Designing a minibinder against a Pirellulaceae HEAT repeat protein

The target is a HEAT repeat protein from Pirellulaceae: MPTKTNVASKNFMASADMTDAPITDQLRSLARGEEPLSTNEARKLLQAALSHASNRTVQRAAEMITEAEDASCTADLVKAYWRLKRNPLKKDPGCLGKTAIVKALVQIEHADMEVFRDGITYKQIEPHWKGEIDTAAELRGACAIGLVHFAPAMEVLNRCAVLLCDAWPEARLGAAQALGTLGQVDAAPLLRLKLLTGDSQAEVHGECCSALLKADREEGLAFVQTFLTSHDADQCVQTALALGEARLPGTFDILRSVWGRRAELNVRESLLLCIGLLRTTESQDFLLSLVDKRDIRTAADAVKALRLNGPLGDLRQRTEAAVEATESDALARVFREEWLD

The starting binder is: MVIYTREDIRRGRFGPEIMEEFLEELEEYIEEDPDEELEELYERVREEFERDRSAYNIMKEVEREHGDLIDHLPSFIQFLNLLRFYERRLGV

A model of the two together, with the target as the first chain:
């Protein structure tokens, strides 16, 4: 977060003076709402920023376009992408500009697939203190997502099959997200194969579970459940998170049963959070029943899980009453910390 | 691995492994290209982290005060991506 800028200094930074300020200062002022610009003036500023020599200025402009959901700079985003492809290690270190541009084009739902088709195979190998890194991995994942709405489904499937094998988890994660957004049952064999072969990044496993549940609810649920018995605690937790997000019928009983069987305290805490994510009367009643002085650790975990996704209806009052009934100073402290407004 | 809620992140219960990676990356950059400002940043972050100050709060202050020095570092980008992943999955 940049430093505060006060409107009273506006005489020193009057509109004419601000027009002469460096683009980075003007972007900062626009982002903070400190200088109202007309729609046309803001667009021209963003256009100038997208053509800036500094890829971090380009990045900031693209991120502001994403937040505003503003399609008026689409042509400038595309032009900037191709400019940054030339001499990219000098012009776009970290792939920061191109990645932010593609994310903006994805948000806008840009229908011209040429950028996404180019970026989905693009690699940018840069020196790093642990050897080399591919700074374009996140770009490749974003491009897969960008193809979903306008490319033929078979192209999305074929490209994501390749990206699920990408060396870098950011690309694999984006491919799983794209397949989940596609939501077609034809993705299910790809996702089953990936889940069976495994992934070193637990978050990729979880995203593949989530995508499979979107592509093939009935058979996907049965398949995804098999990972809840995994001896890999991270795999178990990521599977549970995907189920809690999906909120399919029967999920509460599944998660409660696994919670009853797993002994690892961190896994048990995470499972209660996933139960809380369901946001049903049944899940909330169960969590409230765990708020008990006989097991302060489980009670604290339940209080945290009840807070997840905010207090709705009378849940705050019910949780507070349950905590007070325990007469535990430790639980009262947990409640105050977790339920801050 | 533990699921991090939005409140966990705000209170600095975010995994210390990312802070360790950030400190290692910073140290290597300083060795390759000594910079007095980066050296002061490294020492401050290391001392704050050794005092059990939260990785989240340290990284937010570093971003605010020294953003131009660190916002391109892979370890910092990894921190932000992990934050975004859990915010999305938890619906916050």
């Amino acid at each position: 977060m940049p430093t505060k800028t006060n409107v009273a200094s506006k005489n020193f930074m009057a509109s004419a003076d601000m027009t002469d300020a460096p683009i980075t200062d003007q972007l900062r002022s626009l982002a903070r709402g400190e200088e109202p610009l007309s729609t046309n003036e803001a667009r021209k500023l963003l256009q100038a920023a997208l053509s800036h020599a500094s890829n971090r200025t380009v990045q900031r402009a693209a991120e502001m376009i994403t937040e505003a959901e503003d399609a008026s700079c689409t042509a400038d985003l595309v032009k900037a992408y191709w400019r940054l492809k030339r001499n990219p290690l000098k012009k776009d270190p970290g792939c920061l500009g191109k990645t932010a541009i593609v994310k903006a084009l994805v948000q806008i739902e840009h229908a011209d697939m040429e950028v996404f088709r180019d970026g989905i195979t693009y690699k940018q190998i840069e020196p790093h203190w642990k050897g080399e890194i591919d700074t374009a991995a996140e770009l490749r994942g974003a491009c897969a997502i960008g193809l979903v709405h306008f490319a033929p489904a078979m192209e999305v499937l074929n490209r994501c099959a390749v990206l699920l094998c990408d060396a870098w988890p950011e690309a694999r994660l984006g491919a799983a997200q794209a397949l989940g957004t596609l939501g077609q049952v034809d993705a299910a064999p790809l996702l089953r194969l990936k889940l069976l072969t495994g992934d070193s990044q637990a978050e990729v496993h979880g995203e593949c579970c989530s995508a499979l549940l979107k592509a093939d609810r009935e058979e996907g649920l049965a398949f995804v459940q098999t990972f809840l018995t995994s001896h890999d605690a991270d795999q178990c937790v990521q599977t549970a998170l995907a189920l809690g997000e999906a909120r399919l019928p029967g999920t509460f009983d599944i998660l409660r049963s696994v919670w009853g069987r797993r002994a690892e305290l961190n896994v048990r805490e995470s499972l209660l959070l996933c139960i809380g994510l369901l946001r049903t009367t049944e899940s909330q009643d169960f969590l409230l029943s765990l708020v008990d002085k006989r097991d302060i650790r489980t009670a604290a975990d339940a209080v945290k899980a009840l807070r997840l996704n905010g207090p709705l209806g009378d849940l705050r009052q019910r949780t507070e009453a349950a905590v007070e009934a325990t007469e535990s100073d430790a639980l009262a402290r947990v409640f105050r910390e977790e339920w801050l407004d | 691995m533990v699921i991090y809620t939005r409140e966990d992140i705000r209170r600095g219960r975010f995994g210390p492994e990312i802070m360790e990676e950030f400190l290692e990356e910073l140290e290597e950059y300083i060795e390759e290209d000594p910079d007095e400002e980066l050296e002061e940043l490294y020492e401050r972050v290391r001392e704050e982290f050794e005092r059990d100050r939260s990785a989240y709060n340290i990284m937010k202050e570093v971003e605010r005060e020294h953003g131009d020095l660190i916002d391109h570092l892979p370890s910092f980008i990894q921190f932000l991506n992990l934050l975004r992943f859990y915010e999305r999955r938890l619906g916050v």

All structures and binding effects here are computed rather than measured, so they may be mistaken.

The first mutant of the binder is V2→K + I3→L + R44→F, and predicted affinity falls. In the starting design, I3 lies in the N-terminal loop against the target's V237, L241, S270 and L273, V2 only grazes the surface, and R44 makes no lasting contact. The mutant cannot be placed reliably, so the cause is unclear and the start remains the baseline.

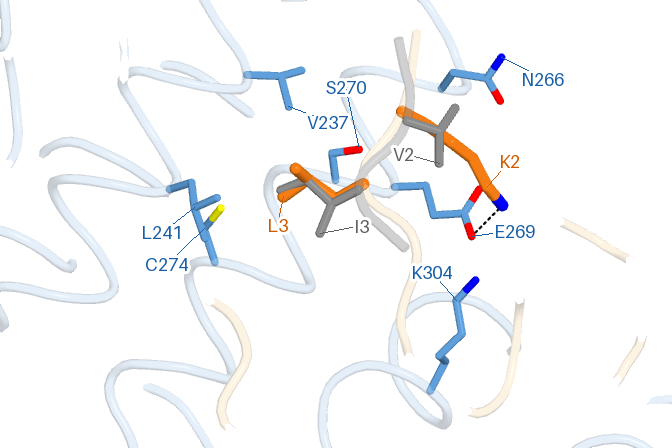
I3→L and V2→K near target V237, L241, E269 and S270, with old side chains gray, new ones orange and target residues blue. In every panel, a dashed line is a polar contact in that particular model; a bond that most other predictions lack is treated as absent in the text.

With E24→D + L82→P, predicted affinity falls sharply, and no dependable pose emerges. E24 had rested on the target's W129, and L82 on its E203. Proline probably distorts helix 5, which supplies much of the binding face, though the shorter acid at 24 may contribute.

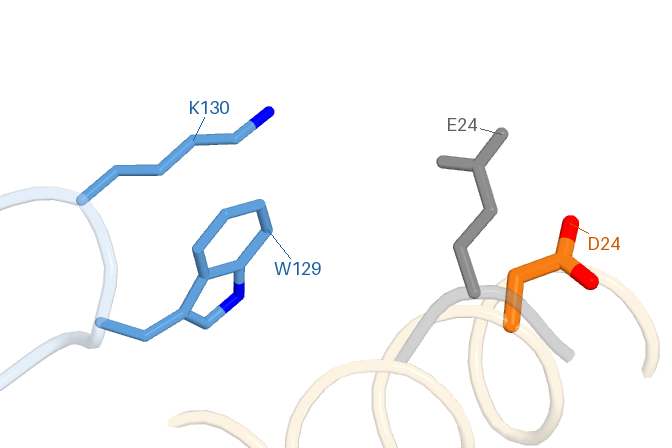
E24→D beside target W129 and K130.

Y29→A + R44→F + I77→R raises predicted affinity and becomes the baseline. In helix 5, I77 hardly reached the target's L96 and E138, whereas arginine lays its long stem against the leucine and pairs its charge with the glutamate. Neither A29 nor F44 holds a target contact, making R77 the likeliest contributor, although it is not tested alone.

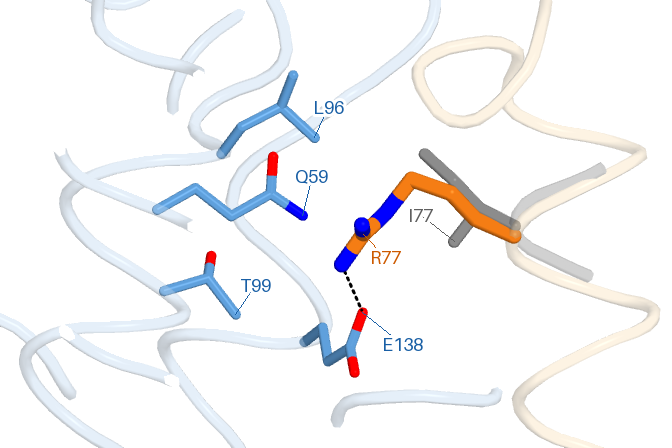
I77→R among target Q59, L96, T99 and E138.

Predicted affinity holds about level for E47→R + D71→A + P74→L, which is not kept. Alanine gives up the loop's salt bridges to target R56 and R60, L74 settles against target H128, and position 47 stays off the interface. The binder also shifts, breaking R77's new salt bridge. The added packing may offset these losses.

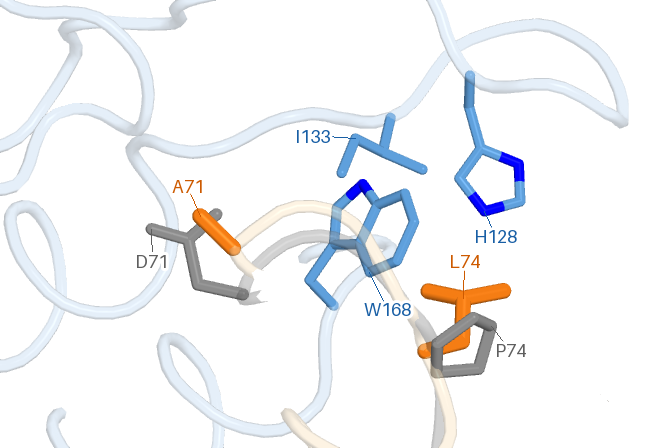
D71→A and P74→L with target H128, I133 and W168, the old binder superposed on the new pose.

I3→L + E28→N + D71→N leaves predicted affinity essentially unchanged, and the baseline stands. Leucine covers the same patch as isoleucine, and N28 still leans on target W129. N71 loses the bridges to target R56 and R60, a second hint that these charge pairs add little.

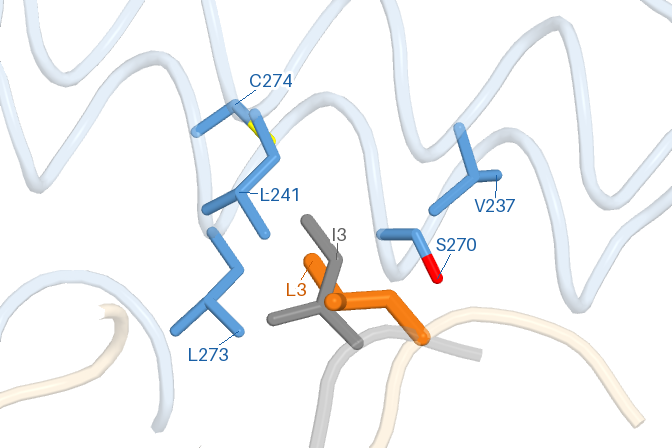
I3→L against target V237, L241, S270 and L273.

I3→S + N81→A + R89→E brings a steep fall in predicted affinity, with no trustworthy placement. R89, in helix 5, had bridged the target's E207 and E245, so glutamate there would presumably be repelled. Serine also removes most of the hydrophobic surface at 3, while N81 had little contact to lose.

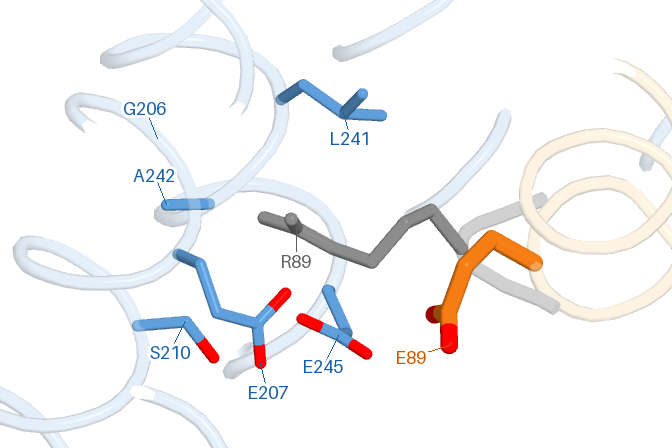
R89→E near target E207, L241 and E245, the mutant superposed on the earlier pose.

For E28→Y + R89→Y + L90→F, predicted affinity falls a long way. All three rings find partners on the target: Y28 meets W129, Y89 meets L241, E245 and L277, and F90 meets L273 and L308. But the binder moves and R89's salt bridges vanish, suggesting that extra packing is a poor substitute for charge pairing here.

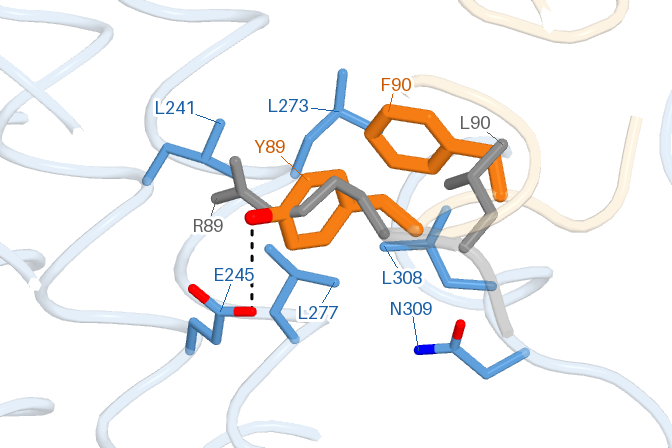
R89→Y and L90→F near target L241, E245, L273 and L308, the old binder superposed on the new pose.

With V2→K + D71→A + N81→I, predicted affinity rises sharply, and all three swaps enter the baseline. K2 forms a salt bridge with target E269. Where N81 merely skimmed the surface, isoleucine sits against target P169 and E170, a plausible hydrophobic gain. A71 drops the bridges to target R56 and R60. The whole binder repositions, with R77 now reaching target E170, so the credit cannot go to one swap.

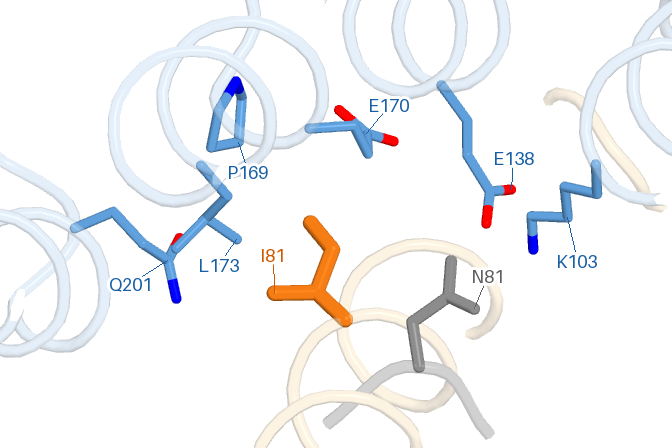
N81→I among target E138, P169, E170 and L173.

R77→K + L82→F + F85→W lowers predicted affinity drastically and leaves the pose uncertain. Besides bridging target E170, R77 had lain against I133 and W168 and hydrogen-bonded to the D134 backbone, a combination lysine may not manage. L82 and F85 both met target E203, and larger side chains could crowd that stretch.

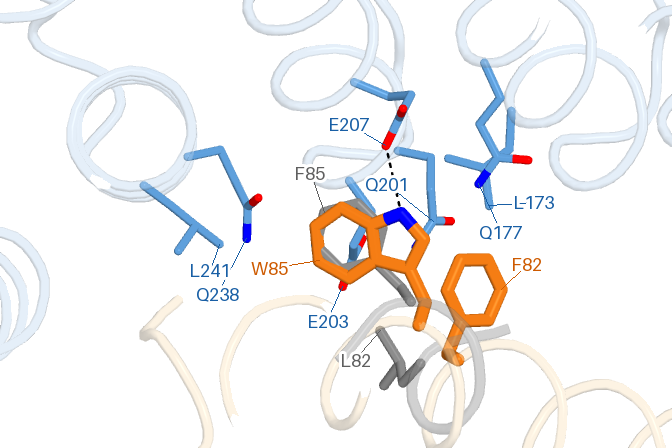
F85→W and L82→F near target L173, E203, Q238 and L241.

Predicted affinity falls heavily with E25→H + F85→K, for which no reliable complex is modelled. E25 only brushed target W129, but F85 lay among the target's L173, E203, Q238 and L241. Replacing that ring with a charge is the likelier cause, since lysine would cover the leucines poorly despite the acids nearby.

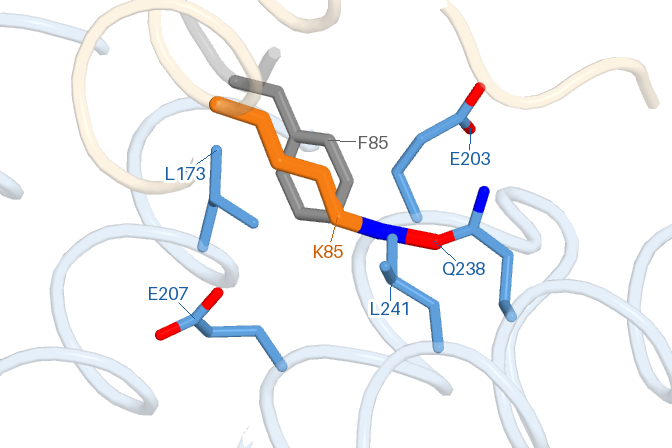
F85→K among target L173, E203, Q238 and L241.

N57→D + R77→P + I81→N sends predicted affinity far down, without a convincing pose. N57 had no stable contact, so suspicion rests on helix 5. Proline cannot reproduce R77's salt bridge or hydrogen bond, and asparagine removes the hydrophobic side chain that rested on target P169.

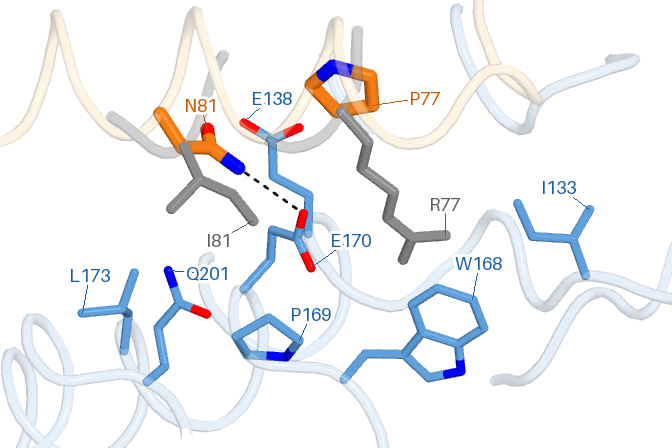
R77→P and I81→N near target I133, W168, P169 and E170.

The mutant E25→I + R64→E + E65→R shows a large fall in predicted affinity. I25 gains packing against target W129, and in helix 4 E64 still lies on target R60 while R65 grazes R56. Elsewhere, the binder's F85 loses target L173 and its R89 loses a hydrogen bond to S210. These modest changes do not readily explain so large a drop.

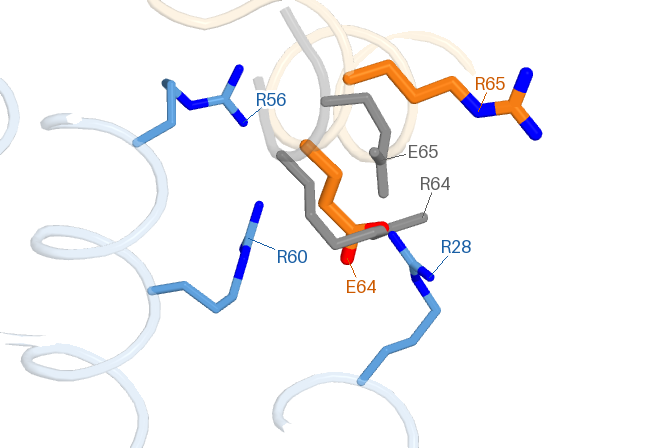
R64→E and E65→R beside target R28, R56 and R60.

With R13→E + Q78→E, predicted affinity falls. R13, in a loop, had bridged target E338 while sitting near the like-charged K304, and Q78 had just reached target Q201. Neither glutamate finds a partner, and the binder's R11 loses its hydrogen bond to the target's E337 backbone. A looser hold on this acidic end of the target may be responsible.

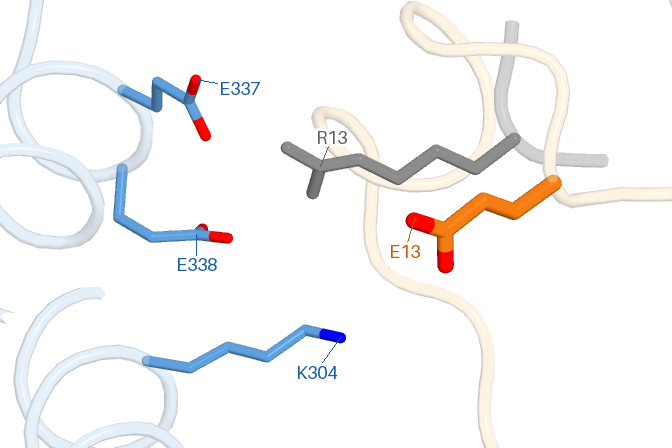
R13→E near target K304, E337 and E338.

R11→I + E28→P + A71→T makes predicted affinity fall steeply. R11 had tied helix 1 to target E337 and D341, and E28 had tied helix 2 to target W129 and K130. None of the replacements keeps a contact, and the binder shifts. Both the lost attachments and a proline within helix 2 could matter.

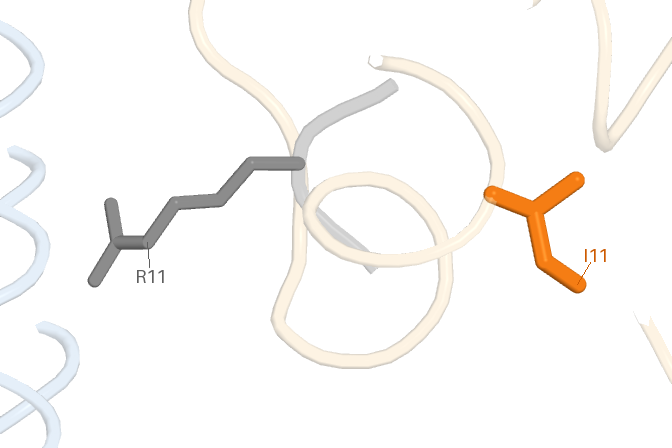
R11→I, the old binder superposed on the new pose, with no target residue close enough to draw.

Predicted affinity scarcely moves with E65→R + I81→M + R88→G, so the baseline stays. Methionine retains target P169 and E170 and extends to L173 and Q201. Glycine gives up R88's packing on target Q177 and its bridge to E207, and R65 has no lasting contact. Either R88 is dispensable or the broader packing at 81 compensates.

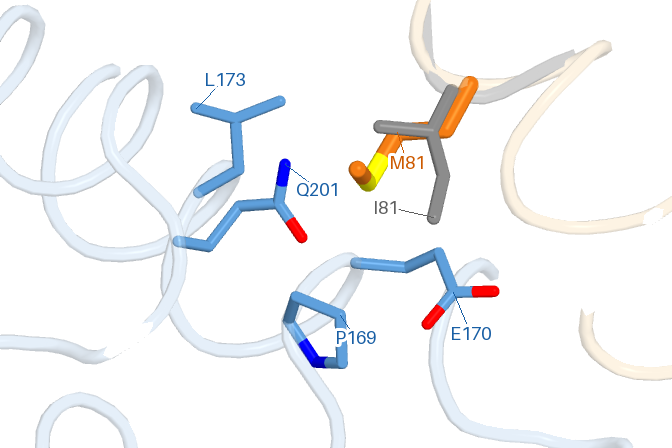
I81→M against target P169, E170, L173 and Q201.

E32→Q + E65→P + L90→F produces a severe fall in predicted affinity and no well-defined pose. E32 had touched target W129, and L90 had fitted against target L241 and L277. Proline may disrupt helix 4, or phenylalanine may be too bulky at 90. Both mutants carrying F90 fare badly, though neither isolates it.

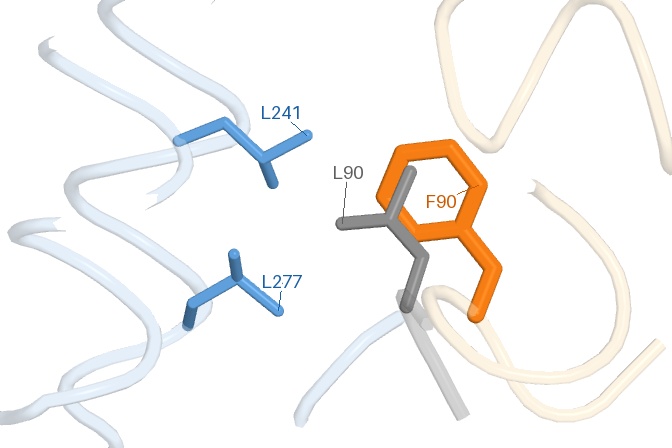
L90→F beside target L241 and L277, the mutant superposed on the earlier pose.

With I3→L + D8→E, predicted affinity rises and both swaps are kept. L3 exchanges target L273 for V237 and adds a backbone hydrogen bond to S270, while the binder's K2 gains packing on target N266 and E269. E8 preserves the bridge to target K304, despite approaching the acids E269 and E338. A better seated N-terminus is plausible, but leucine appeared earlier without a gain, so any benefit may depend on E8 or the changed pose.

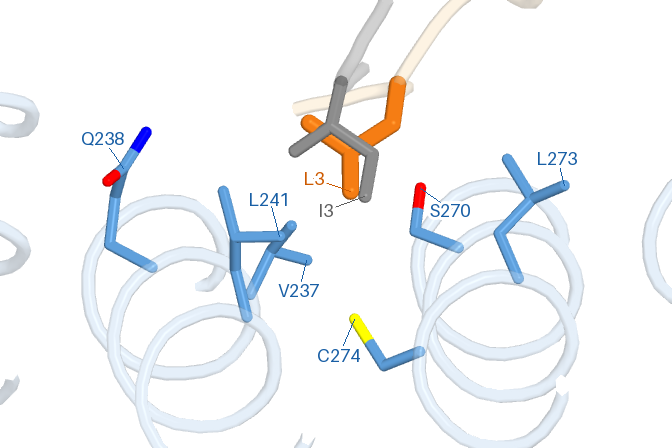
I3→L among target V237, L241, S270 and L273.

This mutant is the best overall, with predicted affinity far above the start. It carries V2→K + I3→L + D8→E + Y29→A + R44→F + D71→A + I77→R + N81→I. Three of these lowered predicted affinity when first tried together, a reminder that a swap's effect depends on its surroundings.

Its sequence is: MKLYTREEIRRGRFGPEIMEEFLEELEEAIEEDPDEELEELYEFVREEFERDRSAYNIMKEVEREHGDLIAHLPSFRQFLILLRFYERRLGV

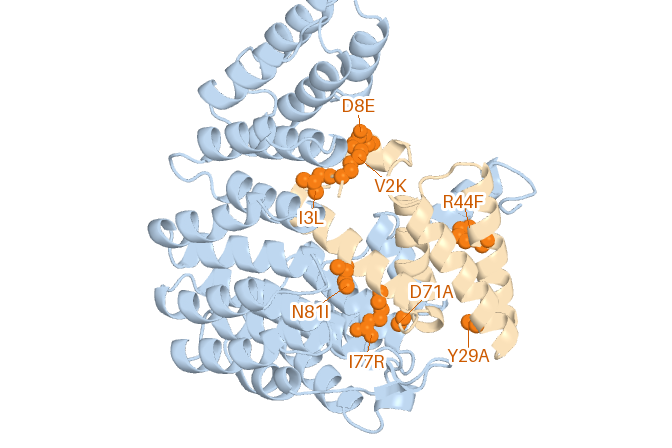
The final complex, with the target pale blue, the binder pale orange and side chains that differ from the start as orange spheres.

Against this target, the predictions favor a binder whose helix 5 combines positive charges with hydrophobic side chains. That means arginine at 77 for the target's E170 and D134 backbone, isoleucine or perhaps methionine at 81 for its P169 and L173, phenylalanine at 85 for its E203, Q238 and L241, and arginine at 89 for its E207 and E245. Near the N-terminus, they favor lysine at 2 facing target E269, an aliphatic residue at 3 by V237 and S270, an acid at 8 facing K304, and arginine at 11 by E337. Binder position 28 adds contact with target W129, whereas the salt bridges from 71 look expendable.

Because the swaps came in groups, each preference is an inference. On that footing, the predictions argue against prolines in the binder's helices, added aromatic bulk at 82, 85 or 90, a charge at 85, and losing the arginines at 11, 13, 77 or 89.